The target is a DUF6505 family protein from Alphaproteobacteria.

Target sequence: MTTTPRYLPRTIRLDTSDLHAFPSAAEEGEWAVSGAFAFADADPEEIVGAWAQAFRNGLLGTESFGWSTFAAVALIDPLEAEQVVTRLARHFVEVYGAPTLAQALPVAREEVAFAASLCDGHPAGTLITVERSMDDTGVREHFRTVKDSRGEMHAAIWEISPDIDLDKEDTGT

Starting minibinder: MEVRVTIERVFEDDDGNRRTETVTHTAEIPEENLRFYKGQAMRLGASSLANGAVEVTVTLRIL

Computed backbone of the complex, before any changes:
Amino acid sequence: MTTTPRYLPRTIRLDTSDLHAFPSAAEEGEWAVSGAFAFADADPEEIVGAWAQAFRNGLLGTESFGWSTFAAVALIDPLEAEQVVTRLARHFVEVYGAPTLAQALPVAREEVAFAASLCDGHPAGTLITVERSMDDTGVREHFRTVKDSRGEMHAAIWEISPDIDLDKEDTGT
Amino acid sequence: MEVRVTIERVFEDDDGNRRTETVTHTAEIPEENLRFYKGQAMRLGASSLANGAVEVTVTLRIL
């Protein structure tokens, strides 16, 4: 039952593709989980266009609940990890019909623990991707880890300045 | 409903050799059409950690 992770996937935007690929793109720097639950009761005919891309290759950010193609292994503070669990549990109640917050919390912990386990044994900055498929009998999701120095650079930036607003540039506008 | 969850983990040693571990669980979940219960199924019995795997595949099958 000890489920306080040391590392969790954190969304990273290697280019602007996500902004055009998904119904809603996650911001860079969001703590991420698999997100397969978003499609669990979907009719395959409803998974088209940008939703098909989100199902096929999207990781779910836990602040915006938008999608990202990539996440990188990043160090997470224990208090922040509990905030992710709570935020996800609340999301389950509000959007997915979980009966109560108390019933959603252990499920949210399992989602976060699984996402954290993808980081185990991999250095910070390791990239994580997902590929999903669905047929009449079920859902498959396949995660891969890929080493990339760009992920290491982004992870270091988050670690140094966790409160920086990365989508805000001070250009004197 | 009855579901089967299979978890395949691929590990790679320092020499590049790969091995695969597979675990399968069967569980009953509520048949209600709430997204929460169906979404939870992907993790039933699958909360086991990847433990340094380089690839992880989770398959849910409705029996």

None of these binders was made or assayed, so all structures and effects on binding are computed predictions.

The first mutant was A46E, at a binder loop alanine that only grazed the target's F114. It scored far below the starting design, and no reliable bound structure emerged. A glutamate probably needed more room and more water than it could find beside that aromatic ring.

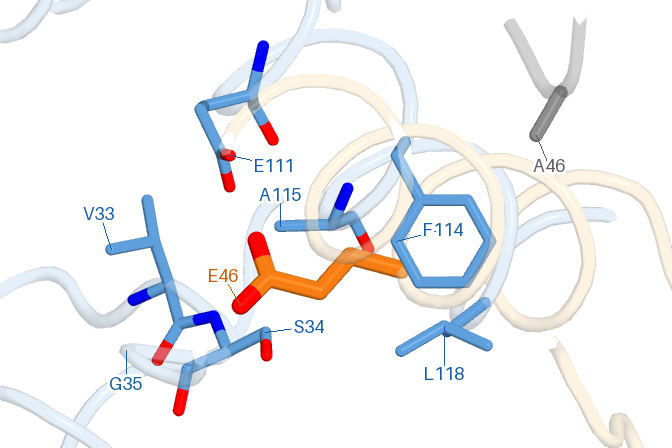
A46E overlaid on the earlier pose near target E111, F114 and L118, with the old side chain in gray, the new one in orange and target residues in blue. In every panel, a dashed line is a polar contact in that particular model; the text follows the consensus of the predictions, so the two can differ.

K38Y replaced a lysine in the binder's helix that lay against target A40 and D41. Predicted binding improved, making this mutant the running best. The tyrosine kept A40, gave up D41 and reached V139, while the salt bridge from binder E55 to target R144 dropped out. The ring likely covered this small hydrophobic patch better than a flexible, charged chain could.

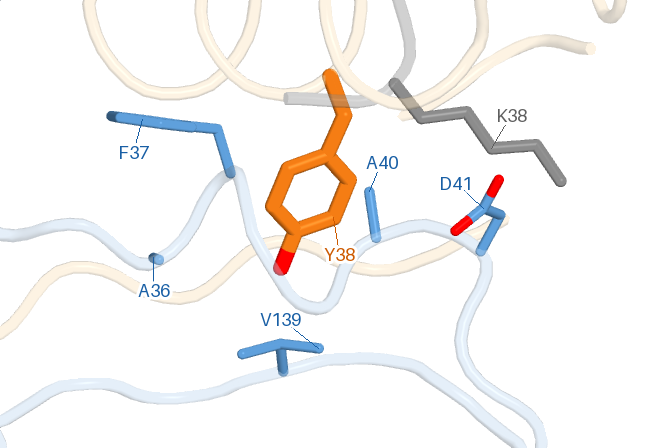
K38Y with target A36, F37, A40, D41 and V139.

With Y38 in place, V56E changed a valine in the binder's third strand that packed against target F114, L118 and F143 and shared a backbone hydrogen bond with F143. The mutant scored level with the running best and was not kept. Glutamate held the backbone bond and still touched F114 and L118, perhaps through its methylene groups. New hydrogen bonds from binder R9 and N51 to target S117 and D120 may have offset contacts lost by binder R35 and A46.

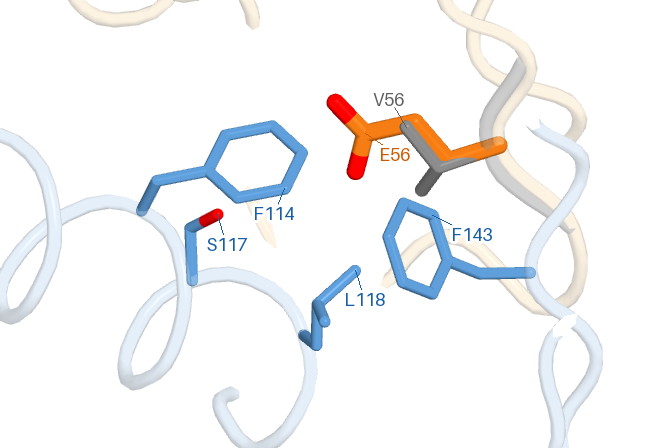
V56E with target F114, S117, L118 and F143.

F36G removed a ring on the binder's helix that nestled among target F92, A98, P99, A104 and V107. The edit was predicted to destabilize the complex severely, and the binder had no convincing placement. Glycine presumably left the hydrophobic pocket empty, and its flexibility may also have loosened the helix.

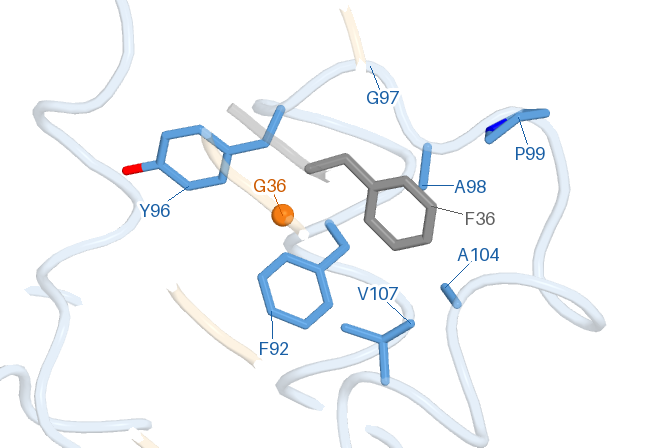
F36G overlaid on the earlier pose, with target F92, Y96, P99, A104 and V107.

V56S returned to the binder valine resting on target F114, L118 and F143. Predicted binding was sharply reduced, with no dependable model of the complex. Since glutamate had been tolerated, polarity alone could not be the explanation. Serine may simply have been too short to cover F114 and L118.

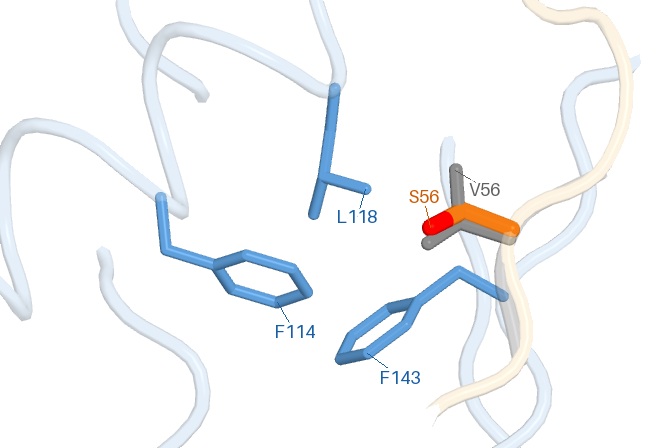
V56S with target F114, L118 and F143.

I62L altered the end of the binder's third strand, where isoleucine made a backbone hydrogen bond to target T137. Predicted binding was essentially unchanged, and the edit was left behind. Leucine made the same bond, as one would expect of a contact that used only the main chain.

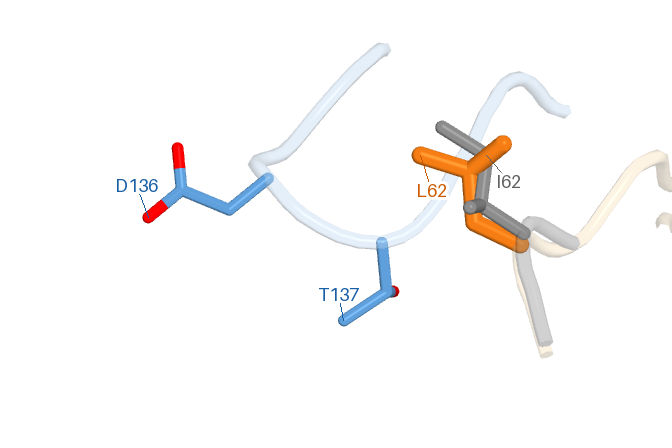
I62L with target D136 and T137.

F36D put an acid in place of the binder phenylalanine that filled the pocket around target F92, P99 and V107. This mutant fell far below the running best and could not be placed on the target with confidence. Aspartate probably failed both by covering little of the pocket and by bringing a charge into nonpolar surroundings.

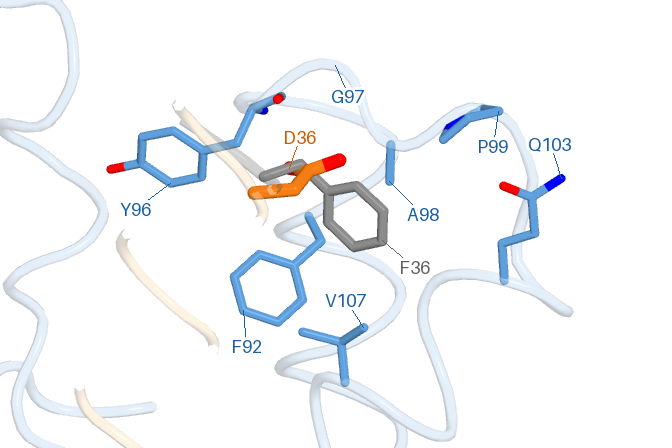
F36D overlaid on the earlier pose, with target F92, Y96, P99, Q103 and V107.

Y38Q swapped the binder tyrosine lying across target A40 and V139 for glutamine. Predicted binding was reduced, so tyrosine stayed. Glutamine touched only A40, and binder N33 also stopped packing against target G97. Losing V139 supported the idea that the ring's reach had been behind the earlier gain.

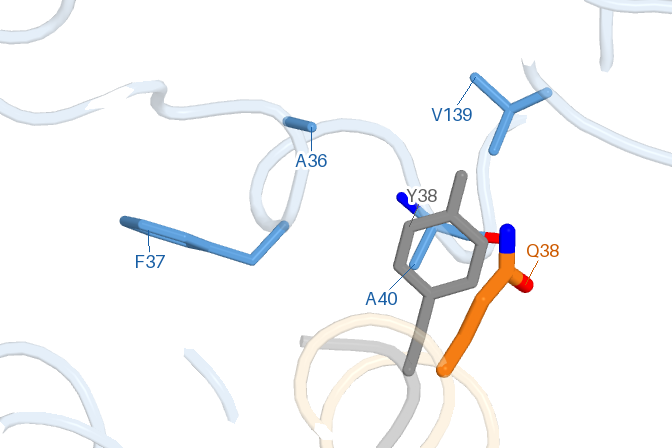
Y38Q with target A36, F37, A40 and V139.

In L34T, the edit fell on a leucine in the binder's helix that leaned on target D41. The mutant scored about the same as the running best, which was retained. Threonine made no consistent contact with the target, while the salt bridge from binder E55 to target R144 reappeared. A leucine against a carboxylate had probably contributed little to begin with.

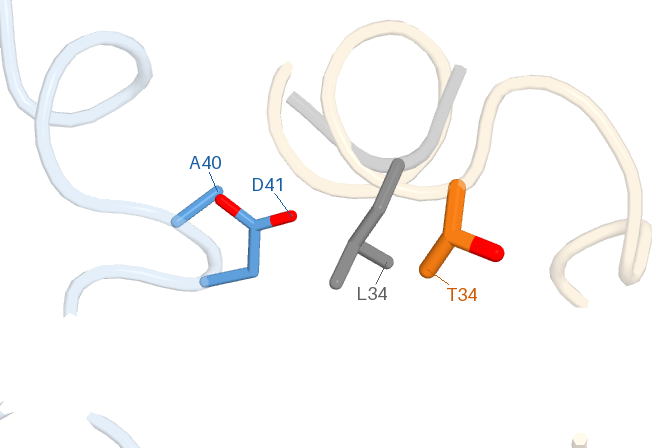
L34T with target A40 and D41.

T57D changed a threonine in the binder's third strand that packed against target R140. It was predicted to destabilize the complex and was dropped. Aspartate nevertheless formed a salt bridge with R140 and a hydrogen bond with target H142, although binder R35 lost its bond to the backbone of target A38. The new polar contacts may not have paid for replacing a β-branched residue, which suits a strand, with one that suits it poorly.

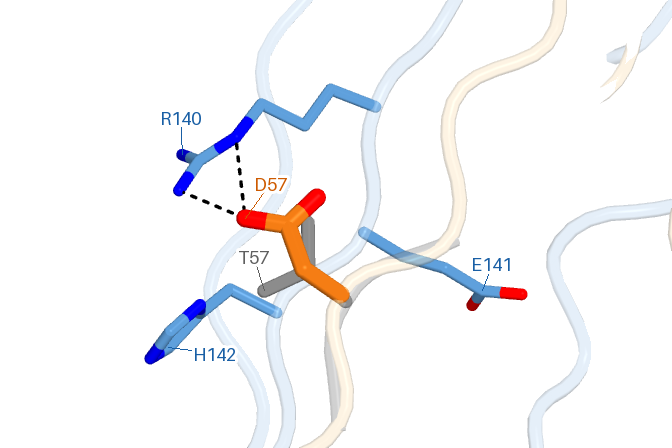
T57D with target R140, E141 and H142.

L34I revisited the binder leucine beside target D41. There was no appreciable change in predicted binding, and leucine remained. Isoleucine preserved the D41 contact, and binder N51 picked up a hydrogen bond to target D120. Together with the threonine result, this suggested a permissive position at the rim of the interface.

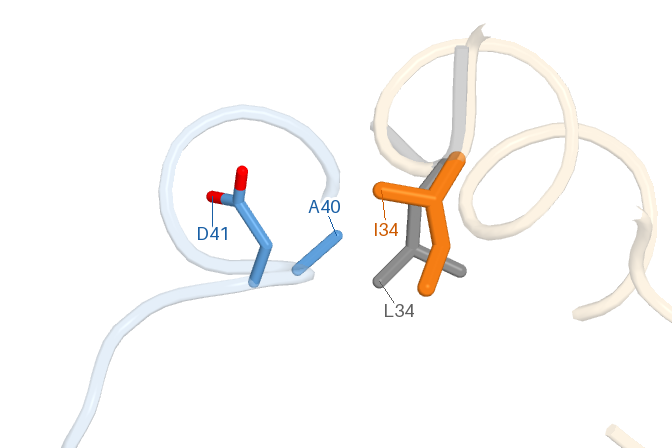
L34I with target A40 and D41.

Y38R offered a long, positive side chain where the binder's tyrosine touched target A40 and V139. It scored below the running best. Arginine packed on A40 and hydrogen-bonded to its backbone, but missed V139. Lysine, glutamine and arginine had all missed that valine and all trailed tyrosine, so the hydrophobic contact seemed to matter more than an added hydrogen bond.

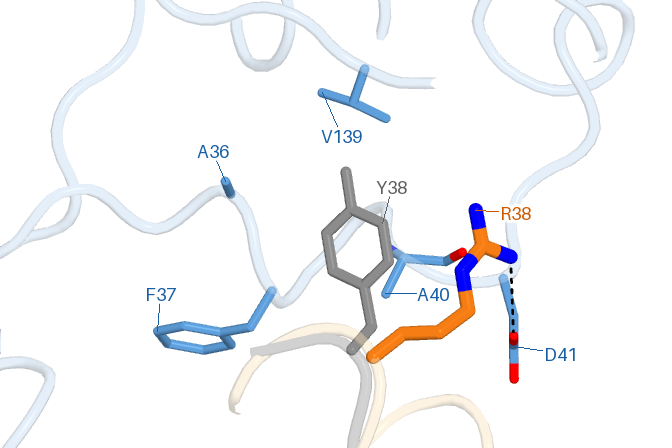
Y38R with target A36, F37, A40, D41 and V139.

I62H placed histidine at the binder position whose backbone paired with target T137. The complex was predicted to be about as stable as before, so the edit was not adopted. Histidine kept the backbone bond and added packing against target T137 and G138, and binder E55 again formed its salt bridge with target R144. Extra contact at this end of the strand apparently counted for little.

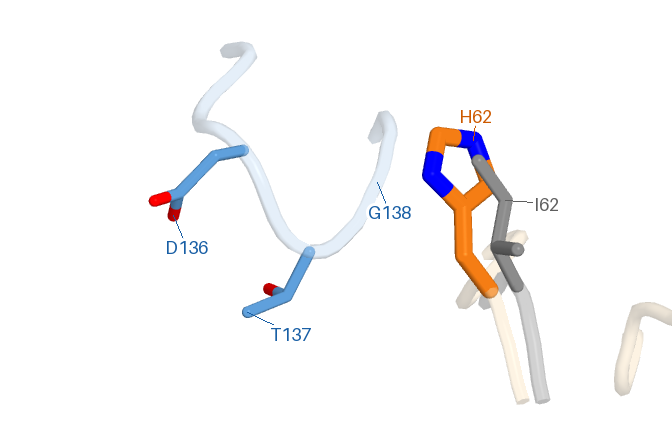
I62H with target D136, T137 and G138.

E55D shortened a glutamate in the binder's third strand that hydrogen-bonded to target H142 and packed against both H142 and R144. Predicted binding dropped steeply. Aspartate kept the H142 contacts and formed a salt bridge with R144, though it no longer packed along that arginine. The lost packing and aspartate's poor fit to strands may have contributed, but the contacts did not explain so large a fall.

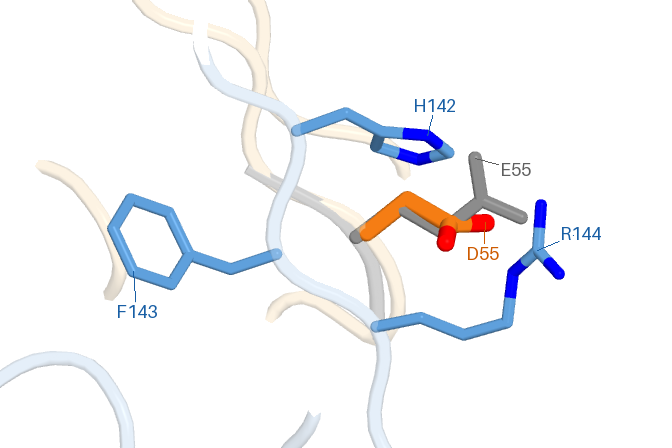
E55D with target H142, F143 and R144.

V56L added a carbon to the binder valine seated against target F114, L118 and F143. The mutant ranked far below the running best. Leucine retained F114, F143 and the backbone hydrogen bond, but lost L118. Valine and glutamate had both touched F114 and L118 together, so the right fit across that pair probably mattered more than hydrophobicity alone.

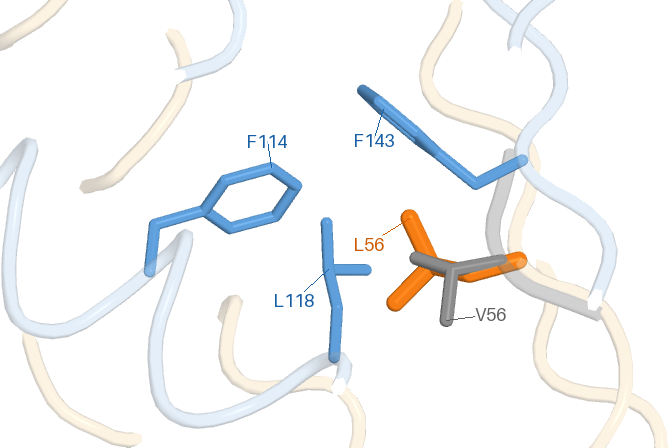
V56L with target F114, L118 and F143.

F36L tried an aliphatic side chain in place of the binder ring enclosed by target F92, A98, P99, A104 and V107. Predicted binding was reduced, though less drastically than with glycine or aspartate. Leucine found no lasting contact with the target, and nearby binder N33 lost its hold on target G97. The pocket appeared to need the size and flat shape of phenylalanine.

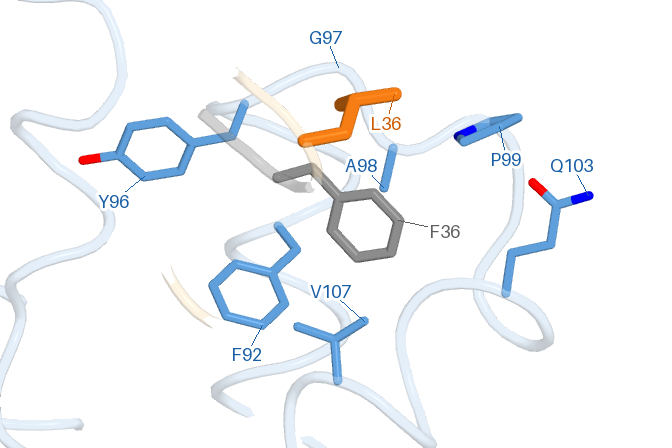
F36L with target F92, Y96, G97, P99 and V107.

N33H edited the loop just before the binder's helix, where asparagine packed against target G97 and hydrogen-bonded to its backbone. This mutant scored above the running best and took its place. Histidine preserved both interactions and also reached target P99. The likely benefit was a ring that could rest on the proline while still supplying the hydrogen bond.

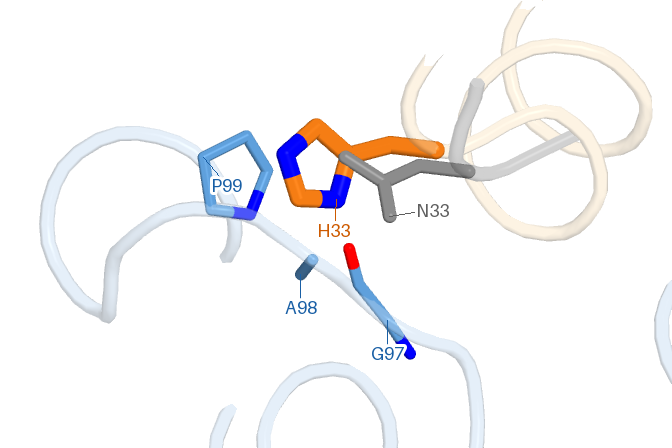
N33H with target G97, A98 and P99.

On that background, R43I replaced an arginine in the binder's helix that formed salt bridges with target E111 and E141, hydrogen-bonded to S34 and packed against F114. A large loss of binding was predicted, and no trustworthy bound arrangement was found. Isoleucine could supply neither the charge nor the hydrogen bond, and probably left the target's acids without a partner.

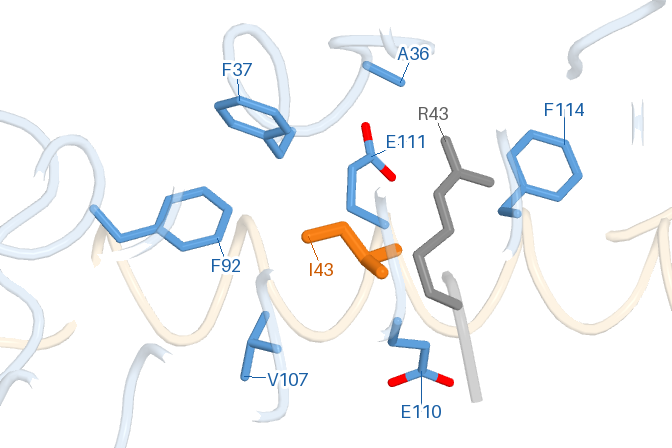
R43I with target F37, V107, E110, E111 and F114.

The best design overall was K38Y+N33H, which scored far above the start and had a confidently predicted interface.

Final sequence: MEVRVTIERVFEDDDGNRRTETVTHTAEIPEEHLRFYYGQAMRLGASSLANGAVEVTVTLRIL

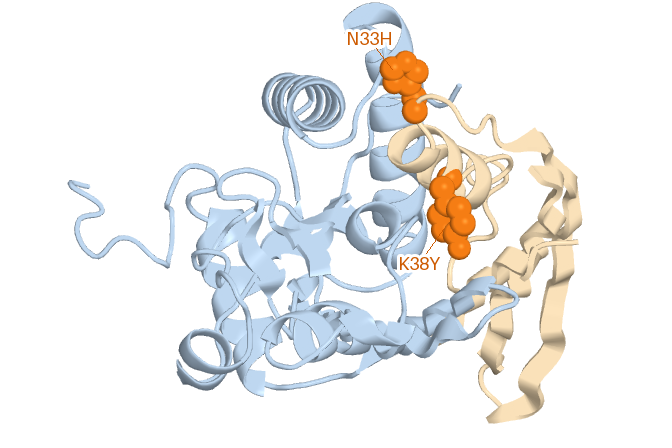
The whole final complex, with the target in pale blue, the binder in pale orange and the side chains that differ from the start as orange spheres.

For this target, the predictions favored a binder that set a helix against hydrophobic patches and paired a strand with the target's backbone from T137 to T145. On the helix side, they favored phenylalanine at binder position 36 for the pocket around target F92, P99 and V107, and arginine at 43 for target E111 and E141. Tyrosine at binder position 38 did best, spanning target A40 and V139, as did histidine at 33, bridging target G97 and P99. Along the binder's strand, they favored glutamate at 55, threonine at 57 and a side chain at 56 that met both target F114 and L118, as valine did and glutamate also managed. Binder positions 34 and 62 accepted each replacement tried.

The predictions argued against shrinking the binder's F36, making R43 nonpolar, putting glutamate at 46, using serine or leucine at 56, or placing aspartate at 55 or 57. New salt bridges and hydrogen bonds were no guarantee of better predicted binding. The gains came from rings that kept a neighboring contact and extended onto nearby nonpolar surface.